# Shaping a Minibinder for a PIN-Family Toxin

The target was the PIN-family toxin component of a toxin-antitoxin system from Chloroflexota, or possibly one domain of it. Its site combined hydrophobic and basic side chains, largely on helices, with a cluster of aspartates.

Target sequence: MSDKLKAVFDTQIFLRALIKSASVNARITSLEFRNSFVLYISDAIEAEIVEVLNRPRIRSKFPQITDDLVAGTLSDLRQAQRVTVDVVEQVSRDPKDDMFLACAKAAEADYLVSADNDLLVLEQYGSTRIVDAVTFLDVLIRIQENRD

Starting binder, 66 residues: MEIDVWDYAEKRLEEIKKRYGPEKVEKVKFKLYENMAFLELKSFKDDKERMEYVEEFEKEIEELLQ

Predicted structure:
């Protein structure tokens, strides 16, 4: 059995990927690395992504976020592995962020990728490392290089 | 009482326009909005805590204005 790297992304990664298509966030969410890791999500994370990408104020401030791009993002999320989260521990300063930690624990994820310092200051949650998008990109690049 | 981060952003862009001109507004506008979108996803104890995050984000804006 081939064990691919397991990752959870916070909502900001997806939002920032759509805001700026030439960004690290866009790159780690693209087809370029689709075979290098498995993305895990929970129902709560997916619901937040859907809600945020359809907020009228967000759509008006970032007109590059179109219905087609949102539909594409949601279609990509349907390819992610879904985990059921039974317990959400209170860990972070902002309780809204605890769902990402719970998802990472349920998935036994290697990484939680975040733009949020409230998560990044934790550095680690169980066996899951909490890293920013630049660090995760470096990991993905090394994985592709080592497969050669 | 909660400060509307989008109203803050519009006031800030007007200040930047007056001080630096409209070309500088275009340089910072999306980053400022991106930071406000981030804050909308967050919970804060009070507006003081929220404004501390805004002040940290202002450092990024000031770098773009130079």
């Amino acid at each position: 059995m081939s064990d691919k790297l397991k990752a959870v992304f916070d909502t900001q990664i997806f939002l920032r990927a759509l805001i700026k298509s030439a960004s690290v966030n866009a790159r780690i969410t693209s087809l370029e690395f689709r075979n290098s890791f498995v993305l895990y999500i929970s129902d709560a994370i997916e619901a937040e992504i859907v809600e945020v990408l359809n907020r009228p104020r967000i759509r008006s401030k970032f007109p590059q976020i179109t219905d087609d791009l949102v539909a594409g993002t949601l279609s990509d999320l349907r390819q992610a592995q879904r985990v059921t989260v039974d317990v959400v521990e209170q860990v972070s300063r902002d309780p809204k962020d605890d769902m990402f930690l719970a998802c990472a624990k349920a998935a036994e994820a290697d990484y939680l990728v975040s733009a949020d310092n409230d998560l990044l200051v934790l550095e680690q949650y169980g066996s899951t490392r909490i890293v920013d998008a630049v660090t995760f990109l470096d990991v993905l690049i090394r994985i592709q290089e080592n497969r050669d | 009482m909660e400060i509307d981060v989008w109203d803050y952003a519009e006031k800030r862009l007007e200040e930047i326009k007056k001080r630096y001109g409209p070309e500088k507004v275009e340089k910072v506008k999306f980053k400022l909005y991106e930071n406000m979108a981030f804050l909308e996803l967050k919970s804060f104890k009070d507006d003081k805590e929220r404004m501390e995050y805004v002040e940290e984000f202002e450092k990024e804006i000031e770098e773009l204005l130079q």

All structures and binding outcomes described here were computed, not measured.

Initially, the binder's first helix met target Arg57 and Lys61, and its second lay against Gln12, Arg16, Val52, Arg55 and Phe62. The following loop and third helix faced target Arg93 and the aspartates. Each step modified the incumbent, the best design up to that point.

## Step 1: F30Y + E40Q

The complex bearing F30Y + E40Q was predicted to be about as tight as the original. In the binder's second helix, Tyr30 kept the packing on target Phe62 and also reached Gln64, while Gln40 replaced a salt bridge to target Arg55 with a hydrogen bond. The effects may have been small or offsetting, and neither substitution was kept.

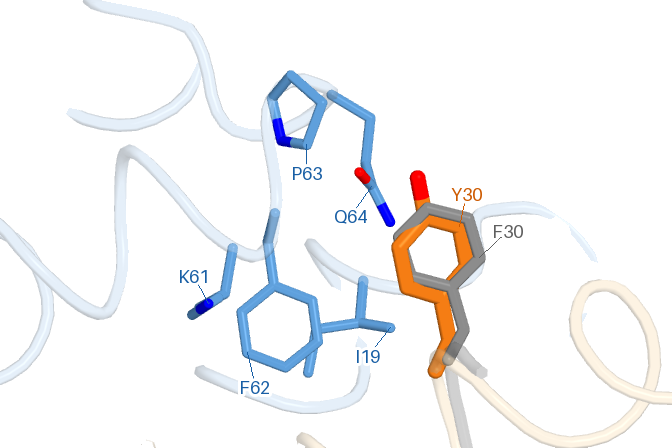
F30Y near target Phe62 and Gln64, with the old side chain gray, the new one orange and target residues blue. Each close-up shows one of several predicted models, with close polar atoms joined by dashes; the text counts only contacts that most of the models share.

## Step 2: F30L + E34Q

In the model, F30L + E34Q made the binder stickier toward the target. Binder Leu30 packed on target Ile19 and Lys20 as well as Phe62, and position 34 shifted from target Arg16 to Ile19. Branched leucine may have fitted this patch better than a flat ring, although its contribution was not isolated. The variant became the incumbent.

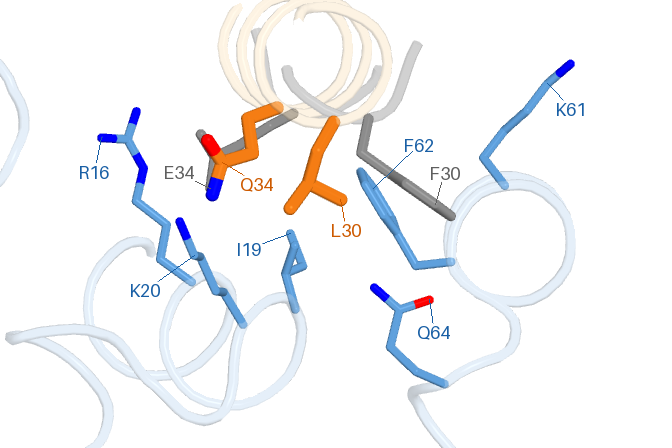
F30L + E34Q beside target Arg16, Ile19, Lys20 and Phe62.

## Step 3: Q34E + E40S

Predicted binding with Q34E + E40S improved. The binder's restored Glu34 only grazed target Ile19, Lys20 and Phe62. Binder Ser40 exchanged the salt bridge with target Arg55 for backbone and side-chain hydrogen bonds, suggesting that a short polar residue could serve there without a charge. Both substitutions were carried forward, leaving F30L + E40S as the net change.

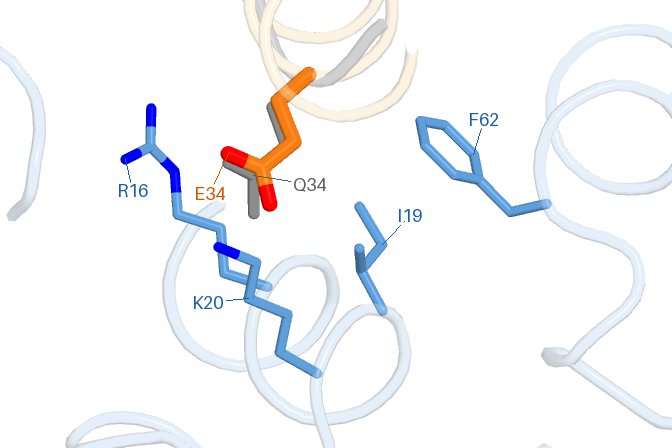
Q34E near target Arg16, Ile19, Lys20 and Phe62.

## Step 4: E34R

The binder was modified by E34R, and its predicted affinity fell sharply. Although binder Glu34 had made only glancing contact, the variant could not be placed reliably on the target. Repulsion from nearby target Arg16 and Lys20 was a plausible cause. Glutamate stayed.

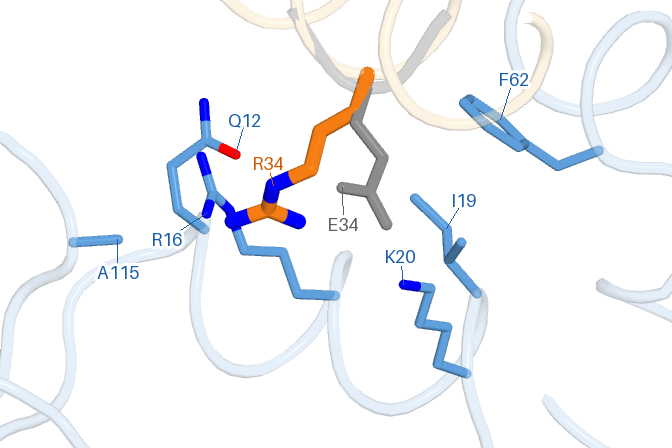
E34R laid onto the earlier design's pose, near target Arg16, Ile19 and Lys20.

## Step 5: L41I + F44Q

The complex bearing L41I + F44Q was predicted to be looser than the incumbent's. Binder Ile41 kept leucine's packing on target Val52 but lost Gln12, perhaps because isoleucine branches closer to the backbone. In the binder's loop, Gln44 gave up a faint contact with target Arg93, which also lost hydrogen bonds to binder Ser43 and Tyr53. The pair was dropped.

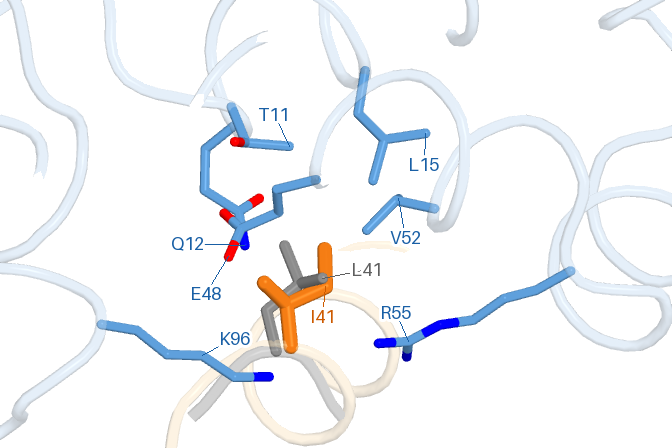
L41I among target Gln12, Val52 and Lys96.

## Step 6: L30W + A37N

L30W + A37N left the modelled binder far less sticky. Binder Trp30 retained target Ile19 and Phe62 but lost Lys20, and Asn37 packed on target Leu15 where alanine had met Phe62. Extra bulk at the first position or a polar amide in hydrophobic surroundings at the second could have been responsible. The incumbent stood.

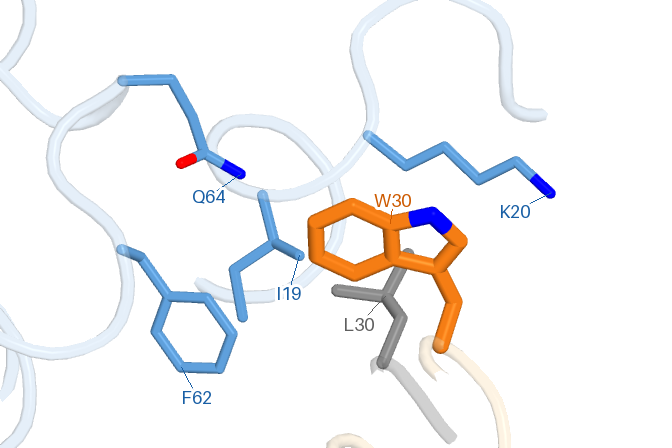
L30W beside target Ile19, Lys20 and Phe62.

## Step 7: W6I

Computed binding with W6I worsened greatly. In the binder's first helix, Trp6 had spanned target Arg57, Ile58 and Lys61, whereas isoleucine missed Ile58. The broad indole probably covered this surface, including the aliphatic stems of the basic residues, more fully. New salt bridges elsewhere did not compensate, and tryptophan was retained.

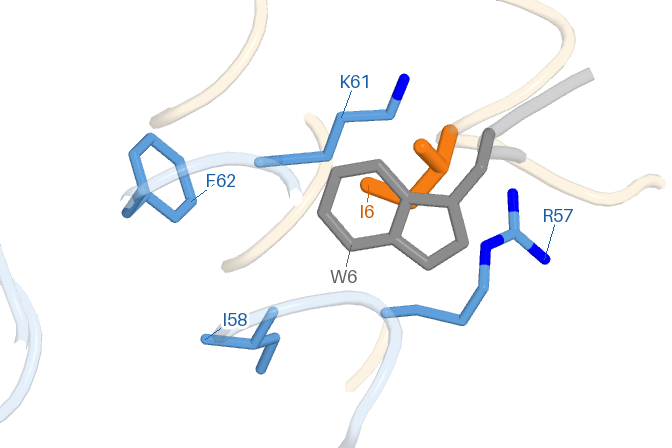
W6I near target Arg57, Ile58 and Lys61.

## Step 8: K42H + E49Y

With K42H + E49Y, predicted affinity dropped steeply. Lys42 in the binder's loop had formed salt bridges with target Asp94, Asp97, Asp116 and Asp118. Histidine, shorter and mostly neutral, only packed on Asp94 and hydrogen-bonded to Asp116. In the third helix, binder Tyr49 still lay against target Arg93 but lacked glutamate's salt bridge. Either loss of charge pairing could have mattered, and both substitutions were discarded.

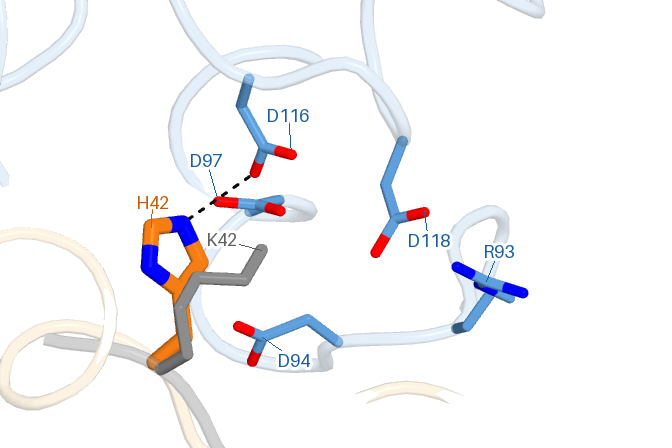
K42H facing target Asp94, Asp97, Asp116 and Asp118.

## Step 9: L30E + F38E

The complex bearing L30E + F38E was expected to be roughly as stable as the incumbent's. Binder Glu30 surrendered leucine's packing and merely brushed target Lys20 and Gln64. Binder Glu38 traded packing on target Gln12 and Asp116 for a hydrogen bond to Gln12 and a salt bridge to Arg16. Polar gains may have balanced the lost packing. The incumbent remained.

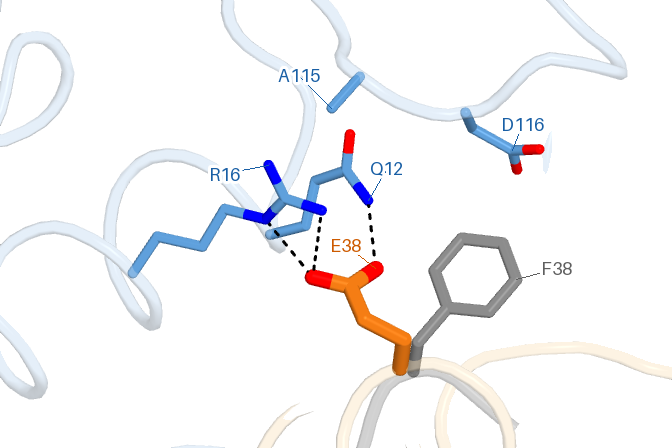
F38E near target Gln12, Arg16 and Asp116.

## Step 10: E34D + E49D

E34D + E49D rendered the binder less sticky in the prediction. Binder Asp34 gained packing and a salt bridge with target Arg16, while Asp49 kept the salt bridge to target Arg93 but no longer packed on it. Binder Ser43 also lost its backbone hydrogen bond to that arginine. A poorer fit there may have outweighed the gain, and the pair was rejected.

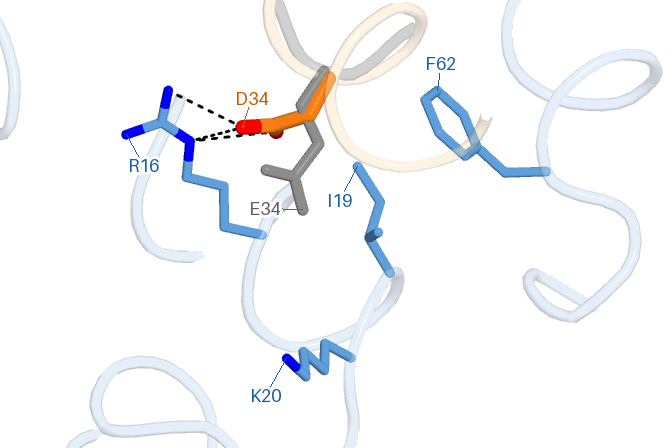
E34D beside target Arg16, Ile19 and Lys20.

## Step 11: E10R + E34D

Predicted binding with E10R + E34D deteriorated markedly. Binder Asp34 again paired with target Arg16, but Arg10 in the first helix lost glutamate's salt bridge to target Lys61 and found no lasting partner. The charge reversal was a reasonable suspect, though it was never tested alone. Neither substitution was adopted.

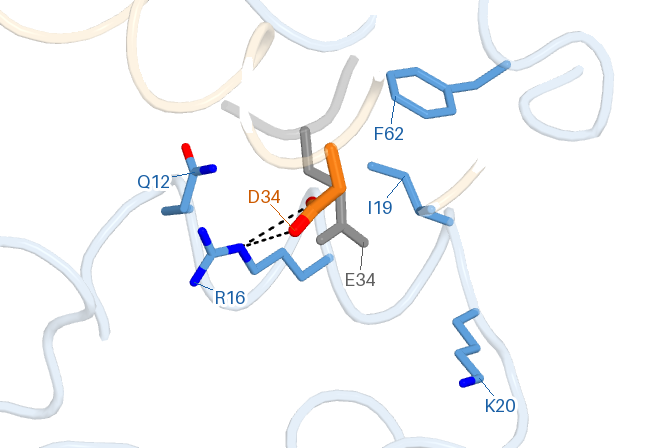
E34D with target Gln12, Arg16, Ile19 and Lys20.

## Step 12: K42N + E49Q

The binder received K42N + E49Q, and its computed affinity fell far below the incumbent's. Binder Asn42 packed on target Asp94 without any of lysine's salt bridges, and Gln49 left target Arg93 for a hydrogen bond to Asp118. As in step 8, neutral side chains seemed unable to replace this charged pair. The variant was set aside.

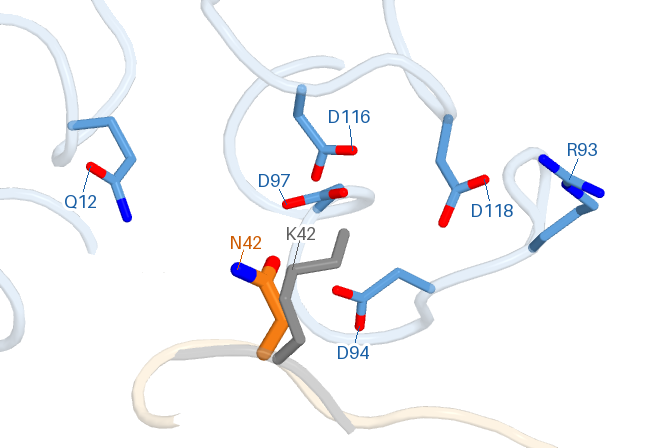
K42N facing target Asp94, Asp97, Asp116 and Asp118.

## Step 13: S40K

The complex bearing S40K was predicted to be much looser. Binder Lys40 scarcely reached target Arg55, with which serine had hydrogen-bonded, and binder Ser43 lost hydrogen bonds to target Arg93 and Asp94. A long cation beside an arginine probably disturbed both this contact and the adjoining binder loop. Serine stayed.

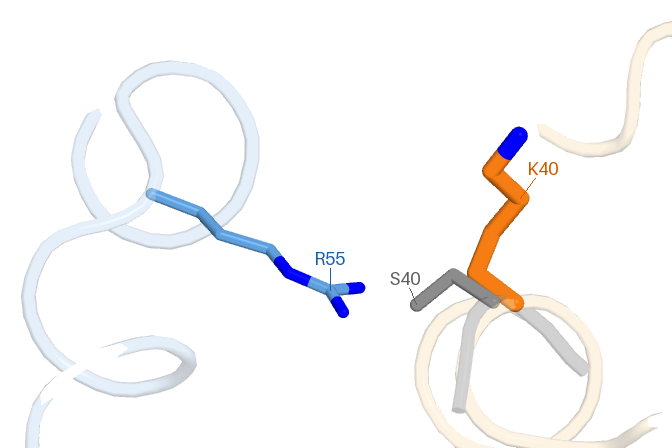
S40K beside target Arg55.

## Step 14: A37R + S43W

A37R + S43W made the modelled binder much less adherent. No dependable bound arrangement emerged, so new contacts could not be assigned. Binder Ala37 had rested on target Phe62, and Ser43 had hydrogen-bonded to target Arg93 and Asp94. Either position may have lacked room for a large side chain, and both were left unchanged.

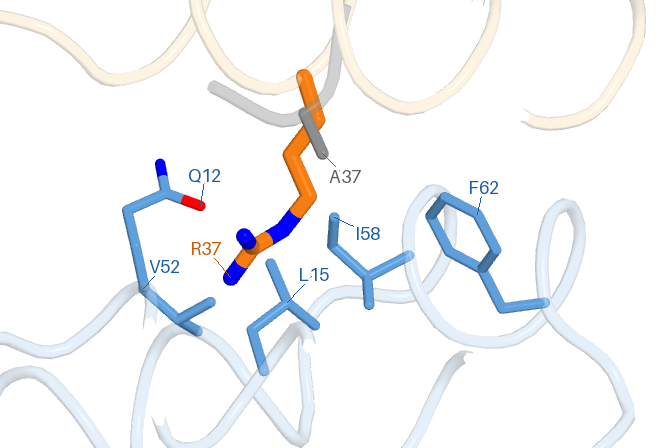
A37R laid onto the earlier design's pose, among target Leu15, Val52, Ile58 and Phe62.

## Step 15: E10R + A37E

Computed binding with E10R + A37E weakened severely. The binder's placement was again uncertain. Judging from the incumbent, the pair removed a salt bridge to target Lys61 and brought a carboxylate to the hydrophobic surface around target Phe62, either of which could have been costly. Neither was kept.

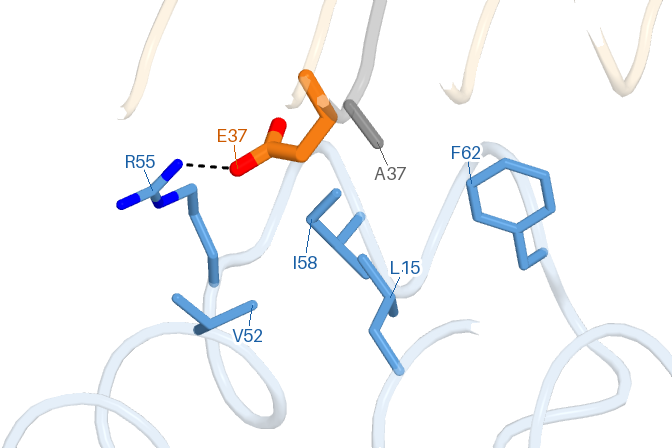
A37E near target Leu15, Val52, Ile58 and Phe62.

## Step 16: D47N

The binder was altered by D47N, and its predicted affinity rose. Neither aspartate nor asparagine at this third-helix position touched the target consistently, so direct contacts did not explain the gain. Removing a charge might have influenced the neighbouring binder loop. This variant became the incumbent.

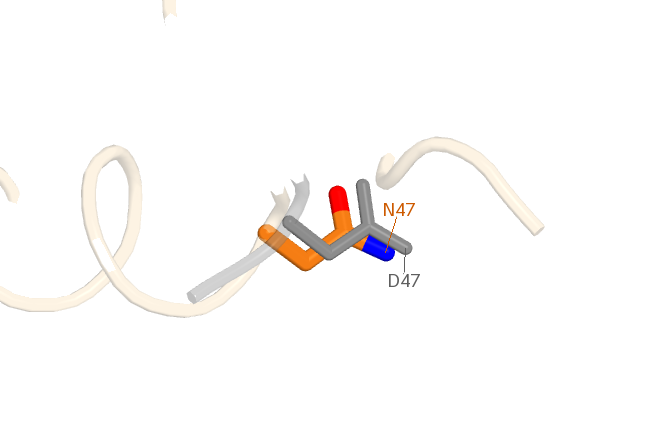
D47N, with no target residue close enough to be drawn.

## Step 17: F38K + Y53R

The complex bearing F38K + Y53R was predicted to be far looser than the new incumbent's. Binder Lys38 still packed on target Gln12 but lost the backbone hydrogen bond to it and approached Arg16. Binder Arg53 replaced tyrosine's packing and hydrogen bonds at target Arg93 and Asp118 with a salt bridge to Asp118. Each new cation lay near a target arginine, suggesting repulsion. The pair was discarded.

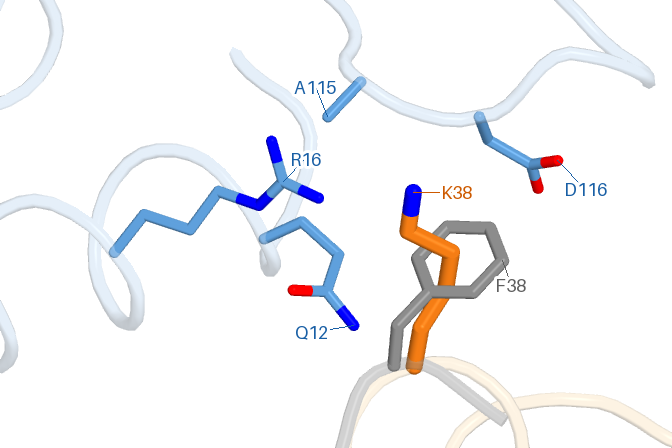
F38K near target Gln12, Arg16 and Asp116.

## Step 18: D4Q + S43E

D4Q + S43E reduced the binder's modelled grip on the target. Near the binder's amino terminus, Gln4 lost the salt bridge to target Arg57. Binder Glu43 kept a backbone hydrogen bond to target Asp94 and packed on Lys96, but set a like charge beside the aspartate that serine had hydrogen-bonded. Either change could have contributed, and the incumbent stood.

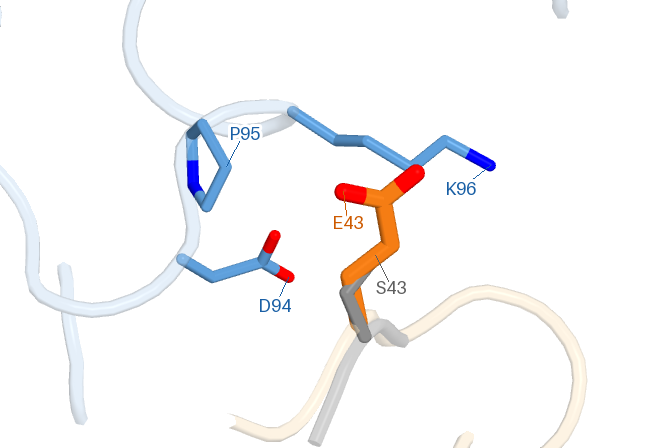
S43E beside target Asp94, Pro95 and Lys96.

## Step 19: A37Y + F44Y

Predicted binding with A37Y + F44Y worsened greatly. Binder Ala37 and Phe44 had packed on target Phe62 and Arg93, respectively, but the variant yielded no trustworthy complex. Crowding at position 37 would fit the earlier results, although every replacement there came with another substitution. The pair was rejected.

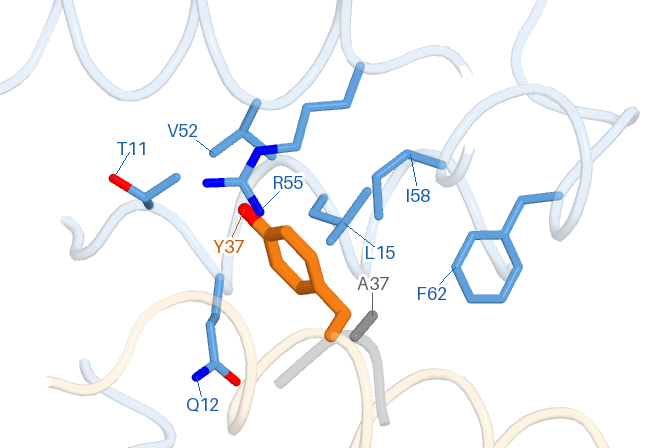
A37Y among target Leu15, Val52, Ile58 and Phe62.

## The resulting design: F30L + E40S + D47N

The best design overall came from step 16. It was predicted to bind far better than the starting binder, with a confidently modelled interface.

Final sequence: MEIDVWDYAEKRLEEIKKRYGPEKVEKVKLKLYENMAFLSLKSFKDNKERMEYVEEFEKEIEELLQ

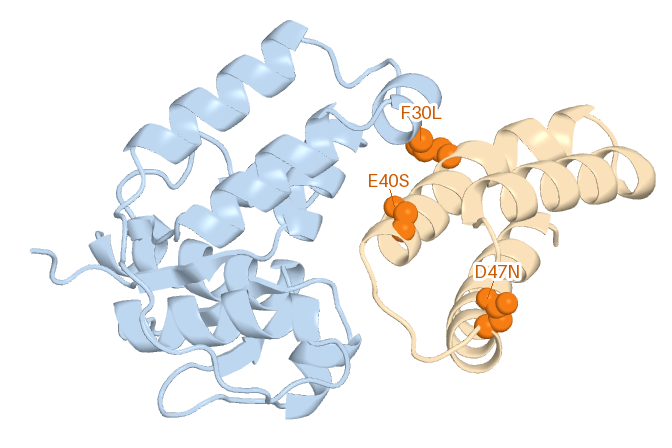
The final complex, with the target pale blue, the binder pale orange and side chains that differ from the start as orange spheres.

## What the target asked of a binder

The predictions favored matching the target's charges locally. Binder Lys42 occupied the aspartate cluster, while binder Asp4, Glu10 and Glu49 paired with target Arg57, Lys61 and Arg93, respectively. Variants lacking these charges fared worse, although each carried two substitutions. Small hydrogen-bonding residues suited binder positions 40 and 43, opposite target Arg55 and Asp94, and binder Tyr53 linked target Arg93 and Asp118. Away from direct contact, asparagine was preferred to aspartate at binder position 47.

For packing, the clearest preference was for the large ring of binder Trp6 over target Arg57, Ile58 and Lys61. The favored design also placed Leu30 against target Ile19 and Phe62, Leu41 against target Gln12 and Val52, and a small Ala37 against target Phe62. Binder positions 30 and 38 were more forgiving, accepting glutamates when changed together.

The predictions argued against positive residues at binder positions 34 and 40. Less directly, they discouraged positive residues at 10, 38 and 53, bulky or acidic residues at 43, and anything larger than alanine at 37.